The target is an Xcc1710-like domain-containing protein from Maricaulaceae.

Target sequence: MASELRVPAIDAFGDGGFRIGGVRKDGATLILDGAARAWTGAPDSPAGLAPEHFDDLIGARLRPDVVVLGAGARLVHPPADVRRAFREAGIGLEVMDTGSACRAYNLLASEARRVYAALLPV

Starting nanobody, numbered sequentially along the chain: EVQLVESGGGLVQPGGSLTLSCAASGFMSQIYAWAWYRQAPGKKRELVAGVDVDNWKYYMDSVKGRFTISRDNAKNSVYLQMNSLRAEDTAVYYCAAVETAYRISLYWGQGTLVTVSS

In silico complex, binder last:
Amino acid sequence: MASELRVPAIDAFGDGGFRIGGVRKDGATLILDGAARAWTGAPDSPAGLAPEHFDDLIGARLRPDVVVLGAGARLVHPPADVRRAFREAGIGLEVMDTGSACRAYNLLASEARRVYAALLPV
Amino acid sequence: EVQLVESGGGLVQPGGSLTLSCAASGFMSQIYAWAWYRQAPGKKRELVAGVDVDNWKYYMDSVKGRFTISRDNAKNSVYLQMNSLRAEDTAVYYCAAVETAYRISLYWGQGTLVTVSS
């Protein structure tokens, strides 16, 4: 009884990037709509995050149930207005260090839940 | 053919303990991660706990400090020790094996019912 999800796995992280679905992505990365893409404009740390950095996730045509935020080498919480934006959109936000976020992303995806990711590199 | 078989569910009083077990057969490659999900009537299935190949562990907030996940690679098995059980823990618990080669694949067991009731 197997269920293959239509989302890429995060195979590796480190050295300023990720391997996602077997493909190397350098720098900050978003995962949505079954694919990884560059997270253009992402700040070096979560303290610089603003709601507009999440426009592609919050405004996605296929609405996520939860977004996993990889906050870099250690957990640093985003500003309160970011959490407010996710709350107002009805989208869960899970904040972790990037390594934990990658591992949690691979566990959180399921047929019953749509999970996207926003990942700062380590 | 991959098969997962859960056991250990049952009726228990609040504050009690149960151990859930799940064994896999038919796997050709290493299981990347094990997970326990649960589903209460009328609710979505939710991730309770997980453990990956490096023994990194995840717990949902409401079970932290009460539940412990562990794996036994020699027996190709995963366990969930549930202590200090509460009525809200009542659910069908599902074992899942997670593979992450390029795409995420989940293999599911049939589920085992846990009822916490006085």
């Amino acid at each position: 009884m197997a269920s293959e999800l239509r989302v890429p796995a995060i195979d590796a992280f480190g050295d300023g990037g990720f391997r996602i679905g077997g493909v190397r992505k350098d720098g900050a990365t978003l995962i949505l709509d079954g694919a990884a893409r560059a997270w253009t404009g992402a700040p070096d740390s979560p303290a610089g995050l603003a709601p507009e950095h999440f426009d592609d996730l919050i405004g996605a045509r296929l609405r996520p149930d939860v977004v996993v935020l990889g906050a870099g080498a250690r957990l640093v919480h985003p500003p309160a207005d970011v959490r407010r934006a996710f709350r107002e959109a009805g989208i869960g936000l899970e904040v972790m260090d990037t390594g934990s976020a990658c591992r949690a992303y691979n566990l959180l995806a399921s047929e019953a839940r749509r999970v996207y990711a926003a990942l700062l590199p380590v | 053919e991959v098969q997962l078989v859960e056991s250990g569910g049952g009726l228990v009083q609040p504050g009690g303990s149960l151990t859930l077990s799940c064994a896999a057969s038919g796997f050709m490659s290493q299981i990347y991660a094990w997970a326990w999900y649960r589903q209460a009537p009328g609710k979505k299935r939710e991730l309770v706990a997980g453990v990956d190949v490096d023994n990194w562990k995840y717990y949902m907030d409401s079970v932290k400090g009460r539940f412990t996940i562990s794996r036994d690679n020699a027996k190709n098995s995963v366990y969930l020790q549930m202590n200090s059980l509460r009525a809200e823990d009542t659910a069908v618990y599902y074992c899942a094996a997670v593979e992450t080669a390029y795409r995420i694949s989940l293999y599911w067991g049939q589920g085992t019912l846990v009822t916490v009731s006085s």

All structures and changes in binding described here are computed, not measured.

## Round 1: Positions 104 and 105

Problem: How does the binder variant Ile104→His/Ser105→Tyr stack up against the starting design?

Solution: Behind it in predicted binding, so the start remains the working design. In the binder's CDR3 loop, Ile104 forms backbone hydrogen bonds with target Leu5 and Val7 and nestles against them, Ala9, Tyr105 and Asn106, while Ser105 makes little contact. The variant cannot be placed confidently, perhaps because polar histidine suits this largely nonpolar patch poorly.

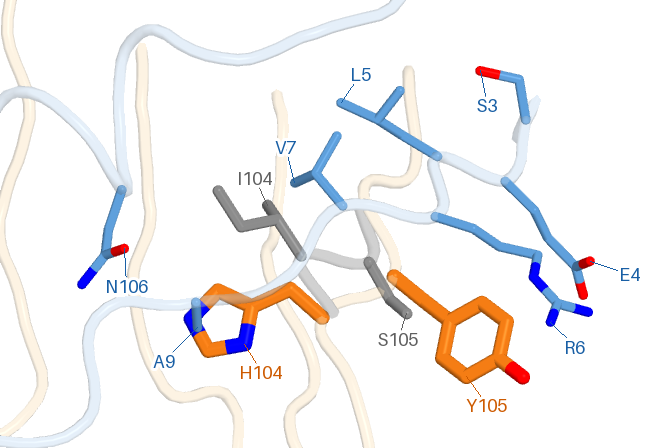
Ile104→His/Ser105→Tyr, with old side chains gray, new ones orange, and target residues including Leu5 and Val7 blue. Throughout, dashed lines are the polar contacts of just the one model drawn; some don't hold up in repeat predictions, and the text doesn't count them.

## Round 2: Positions 58 and 103

Problem: Does Tyr58→His/Arg103→Ser strengthen the binder's hold?

Solution: No, predicted binding weakens. The binder's Tyr58, in CDR2, grazes target Leu107 and Leu108, and its Arg103 rests against target Glu4. With no reliable model of the variant bound, the cause is unclear.

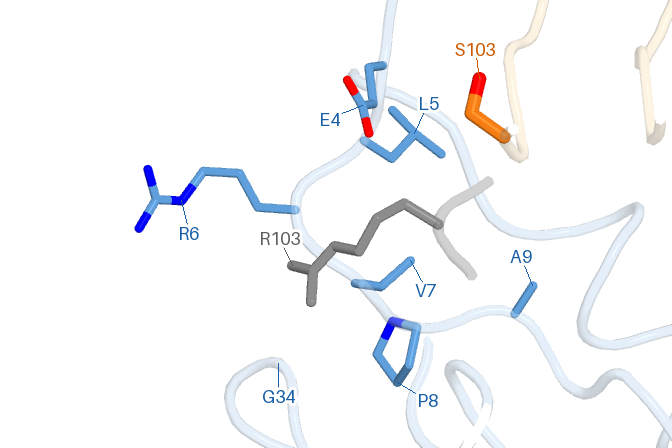
Arg103→Ser, overlaid on the earlier pose near target Glu4 and Arg6.

## Round 3: Positions 104 and 107

Problem: Is Ile104→Glu/Tyr107→Ile a downgrade?

Solution: Yes, a predicted downgrade, with no dependable binding pose. Burying a charge in Ile104's place is probably costly, though replacing binder Tyr107, which touches target Ala2, may contribute.

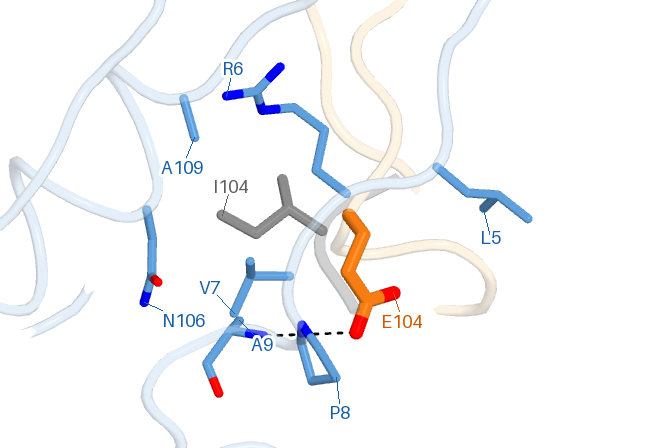
Ile104→Glu beside target Leu5, Val7 and Ala9.

## Round 4: Positions 50 and 100

Problem: How does Gly50→Val/Thr100→Leu change affinity?

Solution: It sharply lowers predicted affinity. Binder Gly50, in CDR2, skims target Leu107, and Thr100, in CDR3, lies against target Ala9 and Asn106. Both substitutions add bulk, but the variant's placement is too uncertain to blame either.

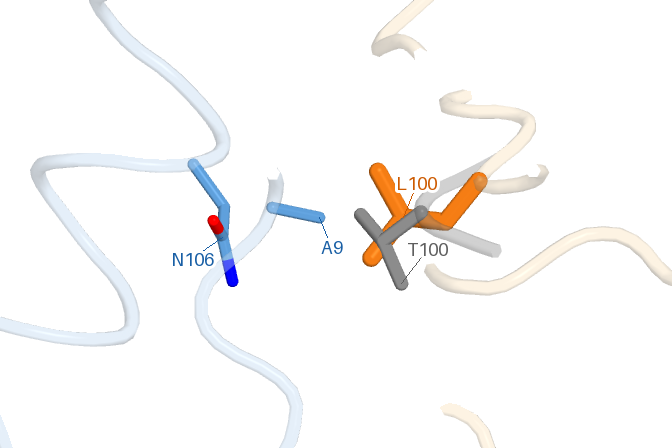
Thr100→Leu beside target Ala9 and Asn106.

## Round 5: Positions 56 and 107

Problem: Does Trp56→Arg/Tyr107→Met weaken or strengthen the grip?

Solution: It greatly weakens the modelled grip, and no convincing pose emerges. Binder Trp56, in CDR2, covers Ser100, Arg103 and Ala104 on a target helix. Arginine would trade that broad ring for a positive charge beside another, a plausible penalty, although binder Tyr107's contact with target Ala2 is also at stake.

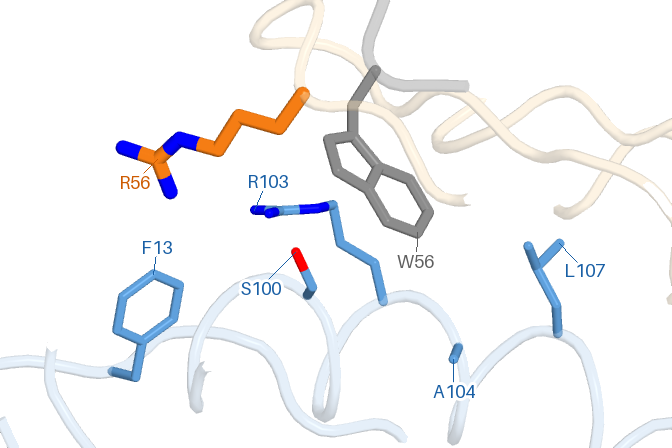
Trp56→Arg near target Ser100, Arg103 and Ala104.

## Round 6: Positions 103 and 106

Problem: Does the Arg103→Tyr/Leu106→Thr variant bind more tightly?

Solution: Yes, it is predicted to, and it becomes the working design. Where the old arginine touches target Glu4, Tyr103 hydrogen-bonds to target Arg6 and lies along Arg6, Val7 and Pro8. Thr106 gives up leucine's contacts with target Ser3 and Leu5 and only brushes Ala109 and Ser110. Other contacts with target Ala2 and Leu5 also disappear. The ring's new packing may outweigh these losses, but neither substitution is tested alone.

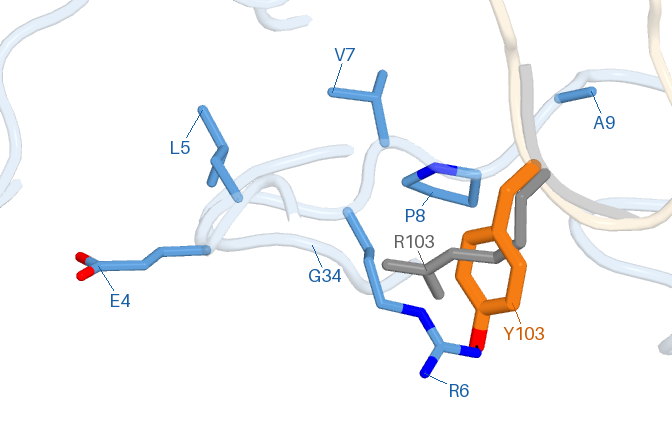
Arg103→Tyr with target Glu4, Arg6, Val7 and Pro8.

## Round 7: Positions 54 and 100

Problem: How does Asp54→Tyr/Thr100→Arg compare with the working design?

Solution: It falls behind in computed binding. In CDR2, both Asp54 and its neighbour Asp52 lose their salt bridges to target Arg103, and binder Ile104 loses touch with target Tyr105. Arg100 keeps threonine's contact with target Ala9, so the missing charge pairs seem the likelier cause.

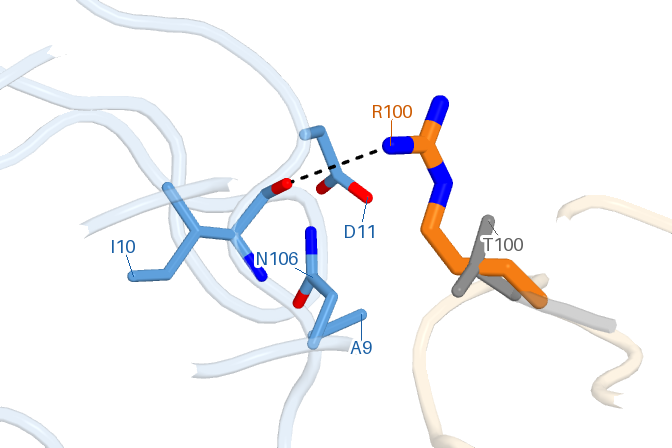
Thr100→Arg near target Ala9, Asp11 and Asn106.

## Round 8: Positions 102 and 104

Problem: Does Tyr102→Phe/Ile104→Trp strengthen binding?

Solution: No, predicted binding is much weaker, and the pose is uncertain. Binder Tyr102, beside target Gly21 and Gly22, sheds only a hydroxyl. Tryptophan is the bigger change and may not fit isoleucine's space among target Ala9, Tyr105 and Asn106.

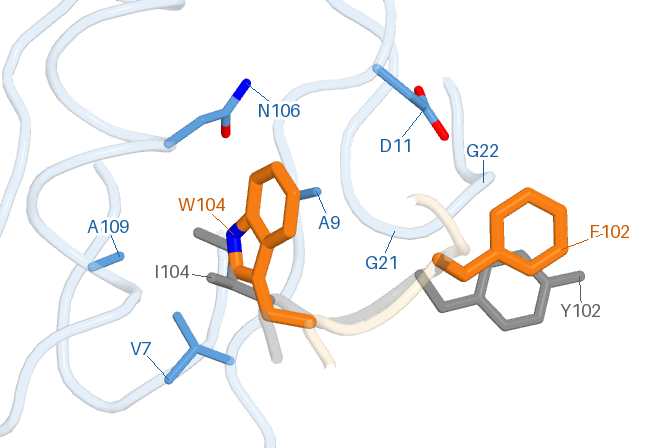
Tyr102→Phe/Ile104→Trp with target Val7, Ala9, Gly21 and Gly22.

## Round 9: Positions 32 and 98

Problem: Should Tyr32→Leu/Val98→Ser count as a downgrade?

Solution: Yes, a large one in the prediction. Binder Tyr32, in CDR1, leans on target Asn106, which Val98 in CDR3 just reaches. Shrinking both may remove support there, though no trustworthy pose confirms it.

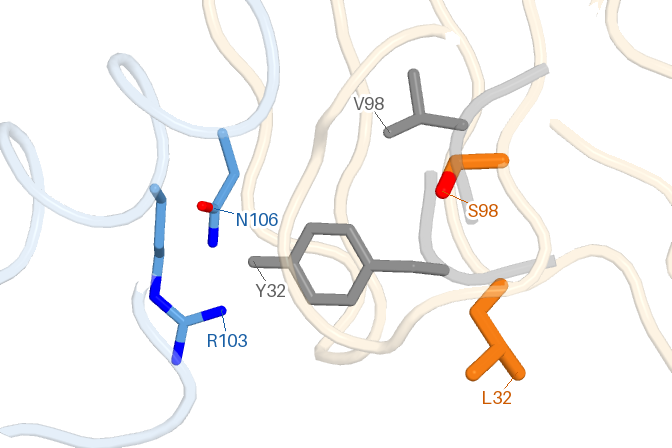
Tyr32→Leu/Val98→Ser, overlaid on the earlier pose near target Arg103 and Asn106.

## Round 10: Positions 33 and 104

Problem: What does Ala33→Phe/Ile104→Tyr do to affinity?

Solution: Expected affinity drops steeply, with no clear binding arrangement. One ring replaces CDR1's small Ala33, at the edge of target Leu107, and another replaces the well-packed Ile104. Crowding at either site could be responsible.

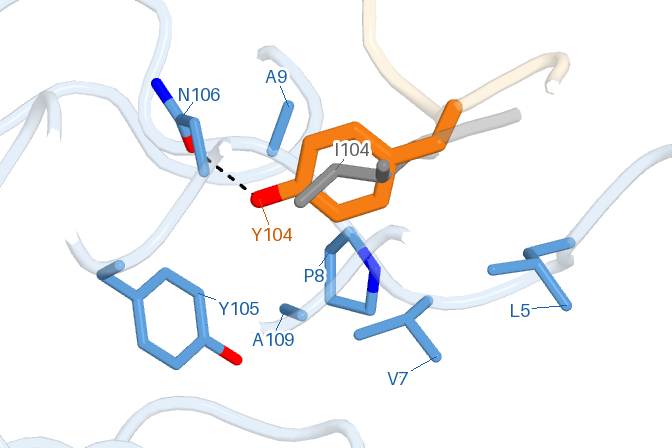
Ile104→Tyr among target Val7, Ala9, Tyr105 and Asn106.

## Round 11: Positions 54 and 102

Problem: Does Asp54→Met/Tyr102→Trp loosen or tighten the grip?

Solution: It loosens the predicted grip. Trp102 preserves tyrosine's backbone hydrogen bond to target Ala9 and its contacts with Gly21 and Gly22. Neutral Met54 loses the salt bridge to target Arg103, which a new contact between binder Arg45 and target Ala112 apparently cannot offset.

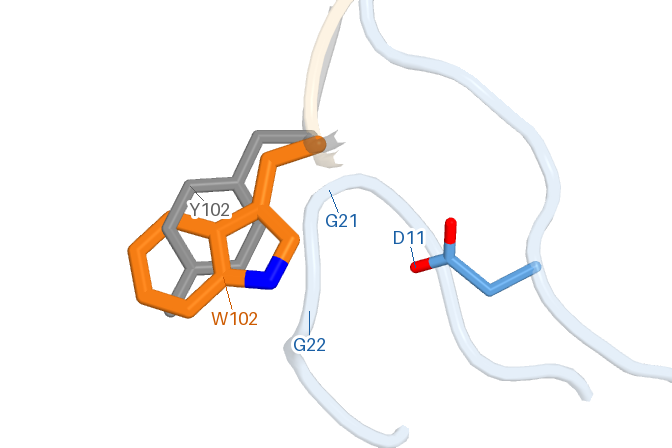
Tyr102→Trp beside target Asp11, Gly21 and Gly22.

## Round 12: Position 102

Problem: Does the Tyr102→Gly variant bind more tightly than the working design?

Solution: Yes, according to the prediction, and Gly102 is carried forward. The hydrogen bond to target Ala9 needs no side chain and survives. Contacts with target Gly21 and Gly22 vanish, as does binder Ile104's with target Tyr105, so contacts do not explain the gain. Glycine's flexibility may let the loop settle more comfortably.

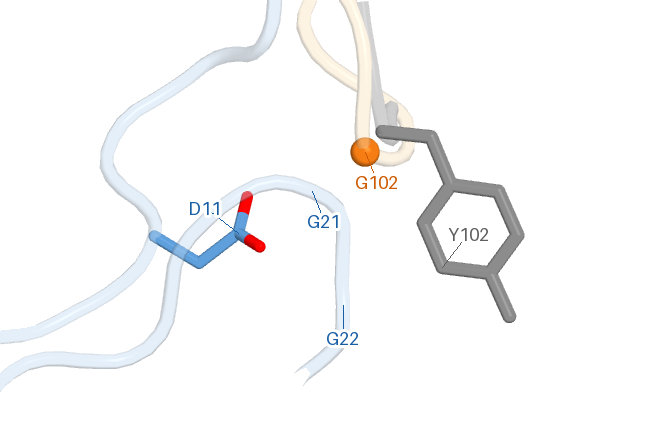
Tyr102→Gly beside target Asp11, Gly21 and Gly22.

## Round 13: Positions 32 and 50

Problem: Where does Tyr32→Arg/Gly50→Lys stand against the working design?

Solution: Far behind in predicted binding, without a reliable pose. Binder Tyr32 by now hydrogen-bonds to target Asn106, and Gly50 may have little room to grow beside target Leu107. The added positive charges could also repel target Arg103.

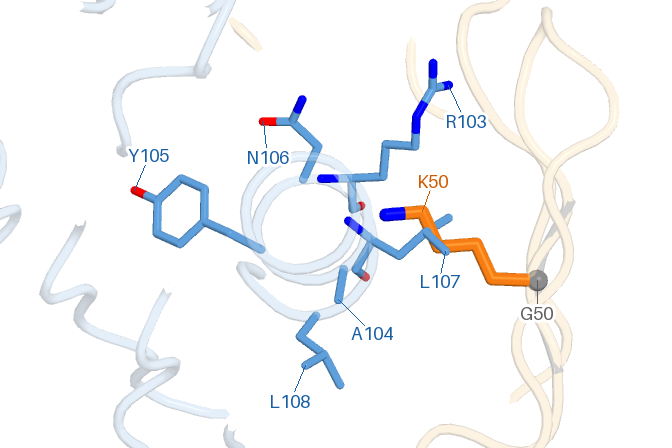
Gly50→Lys, overlaid on the earlier pose along target Arg103 through Leu108.

## Round 14: Position 56

Problem: Does Trp56→Glu give the binder a stronger hold?

Solution: No, the computed hold is far weaker. Tryptophan spans target Ser100, Arg103, Ala104 and Leu107, whereas glutamate scarcely reaches that arginine. This single substitution suggests that covering the helix matters more here than complementary charge.

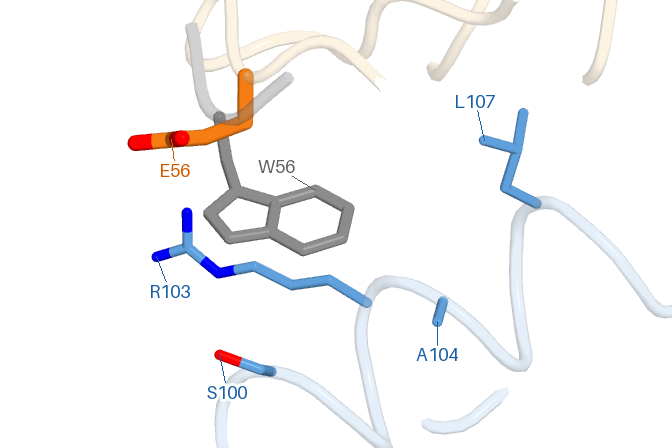
Trp56→Glu with target Ser100, Arg103, Ala104 and Leu107.

## Round 15: Positions 102 and 103

Problem: Is Gly102→Arg/Tyr103→Arg a step down?

Solution: Yes, a large predicted step down. Binder Arg103 touches target Arg6 but loses tyrosine's contacts with Val7 and Pro8. Arg102 keeps the backbone bond to target Ala9 and reaches Gly21, and binder Trp108 meets target Ser110. Lost ring packing, lost flexibility and repulsion from Arg6 may outweigh those additions.

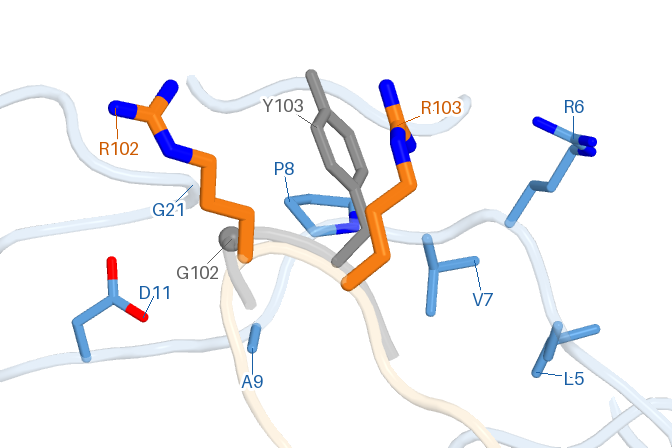
Gly102→Arg/Tyr103→Arg near target Arg6, Pro8 and Gly21.

## Round 16: Positions 100 and 101

Problem: How does Thr100→Leu/Ala101→Ser affect affinity?

Solution: It raises predicted affinity, and both substitutions are kept. Leu100 extends threonine's contact with target Ala9 to Asn106, while neither residue at 101 touches the target consistently. Binder Trp56 gains a hydrogen bond to target Ser100, and binder Tyr58 meets target Ala104. Leucine's longer reach may help, though serine could also shape the loop. In hindsight, Gly50→Val looks the likelier problem in round 4, albeit in a different background.

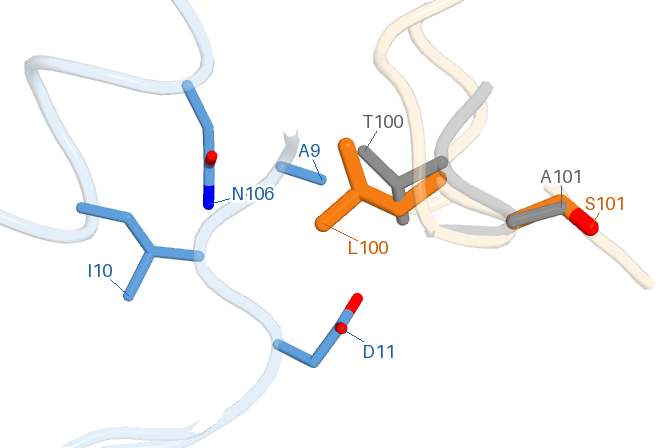
Thr100→Leu/Ala101→Ser with target Ala9, Asp11 and Asn106.

## Round 17: Position 103

Problem: Does Tyr103→Glu weaken or strengthen the grip?

Solution: It weakens the modelled grip. Glutamate forms a salt bridge with target Arg6 but abandons Val7 and Pro8. In the binder's framework, Tyr37 loses contact with target Ser110 and Glu111, and Leu47 loses its backbone hydrogen bond to Glu111. The charge pair seems a poor exchange.

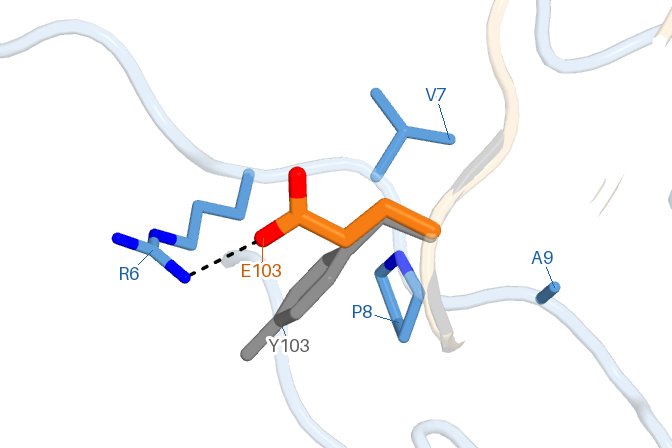
Tyr103→Glu beside target Arg6, Val7 and Pro8.

## What this target wants

The best design carries Thr100→Leu/Ala101→Ser/Tyr102→Gly/Arg103→Tyr/Leu106→Thr, all in CDR3, and is predicted to bind far better than the start.

Final sequence: EVQLVESGGGLVQPGGSLTLSCAASGFMSQIYAWAWYRQAPGKKRELVAGVDVDNWKYYMDSVKGRFTISRDNAKNSVYLQMNSLRAEDTAVYYCAAVELSGYISTYWGQGTLVTVSS

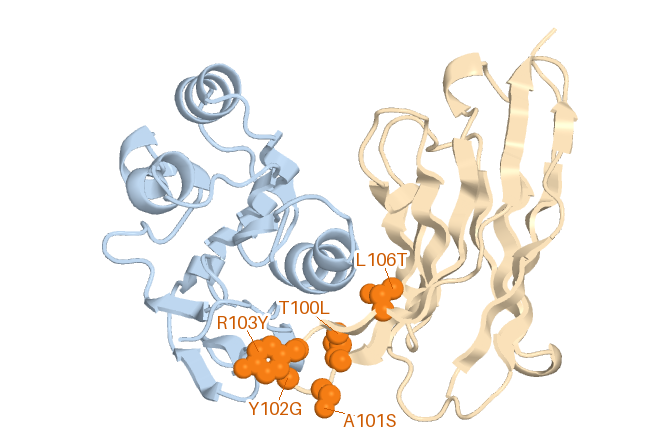
The final complex, with the target pale blue, the binder pale orange and the substituted side chains as orange spheres.

The predictions favor a CDR3 that pairs its backbone with target Ala9 and Val7 through Gly102 and Ile104. Glycine suits 102, an aromatic ring at 103 covers target Arg6 through Pro8, and isoleucine is worth keeping at 104. Leu100, against target Ala9 and Asn106, and Thr106, now hydrogen-bonded to target Ser110, also fit, though each arrives with a partner.

Along the target's helix, they favor the binder's broad Trp56, Tyr32 against target Asn106, and acidic Asp52 and Asp54 facing target Arg103. Framework Tyr37 and Leu47 hold the region from target Leu107 to Glu111, and binder Lys44 pairs with target Asp65, though these three are never varied.

The predictions argue against charged or aromatic replacements at binder position 104, added bulk at 50, and removing the acid at 54, all inferred from paired substitutions. Single substitutions give the clearest warning: avoid trading the rings at 56 and 103 for glutamate, even beside a target arginine.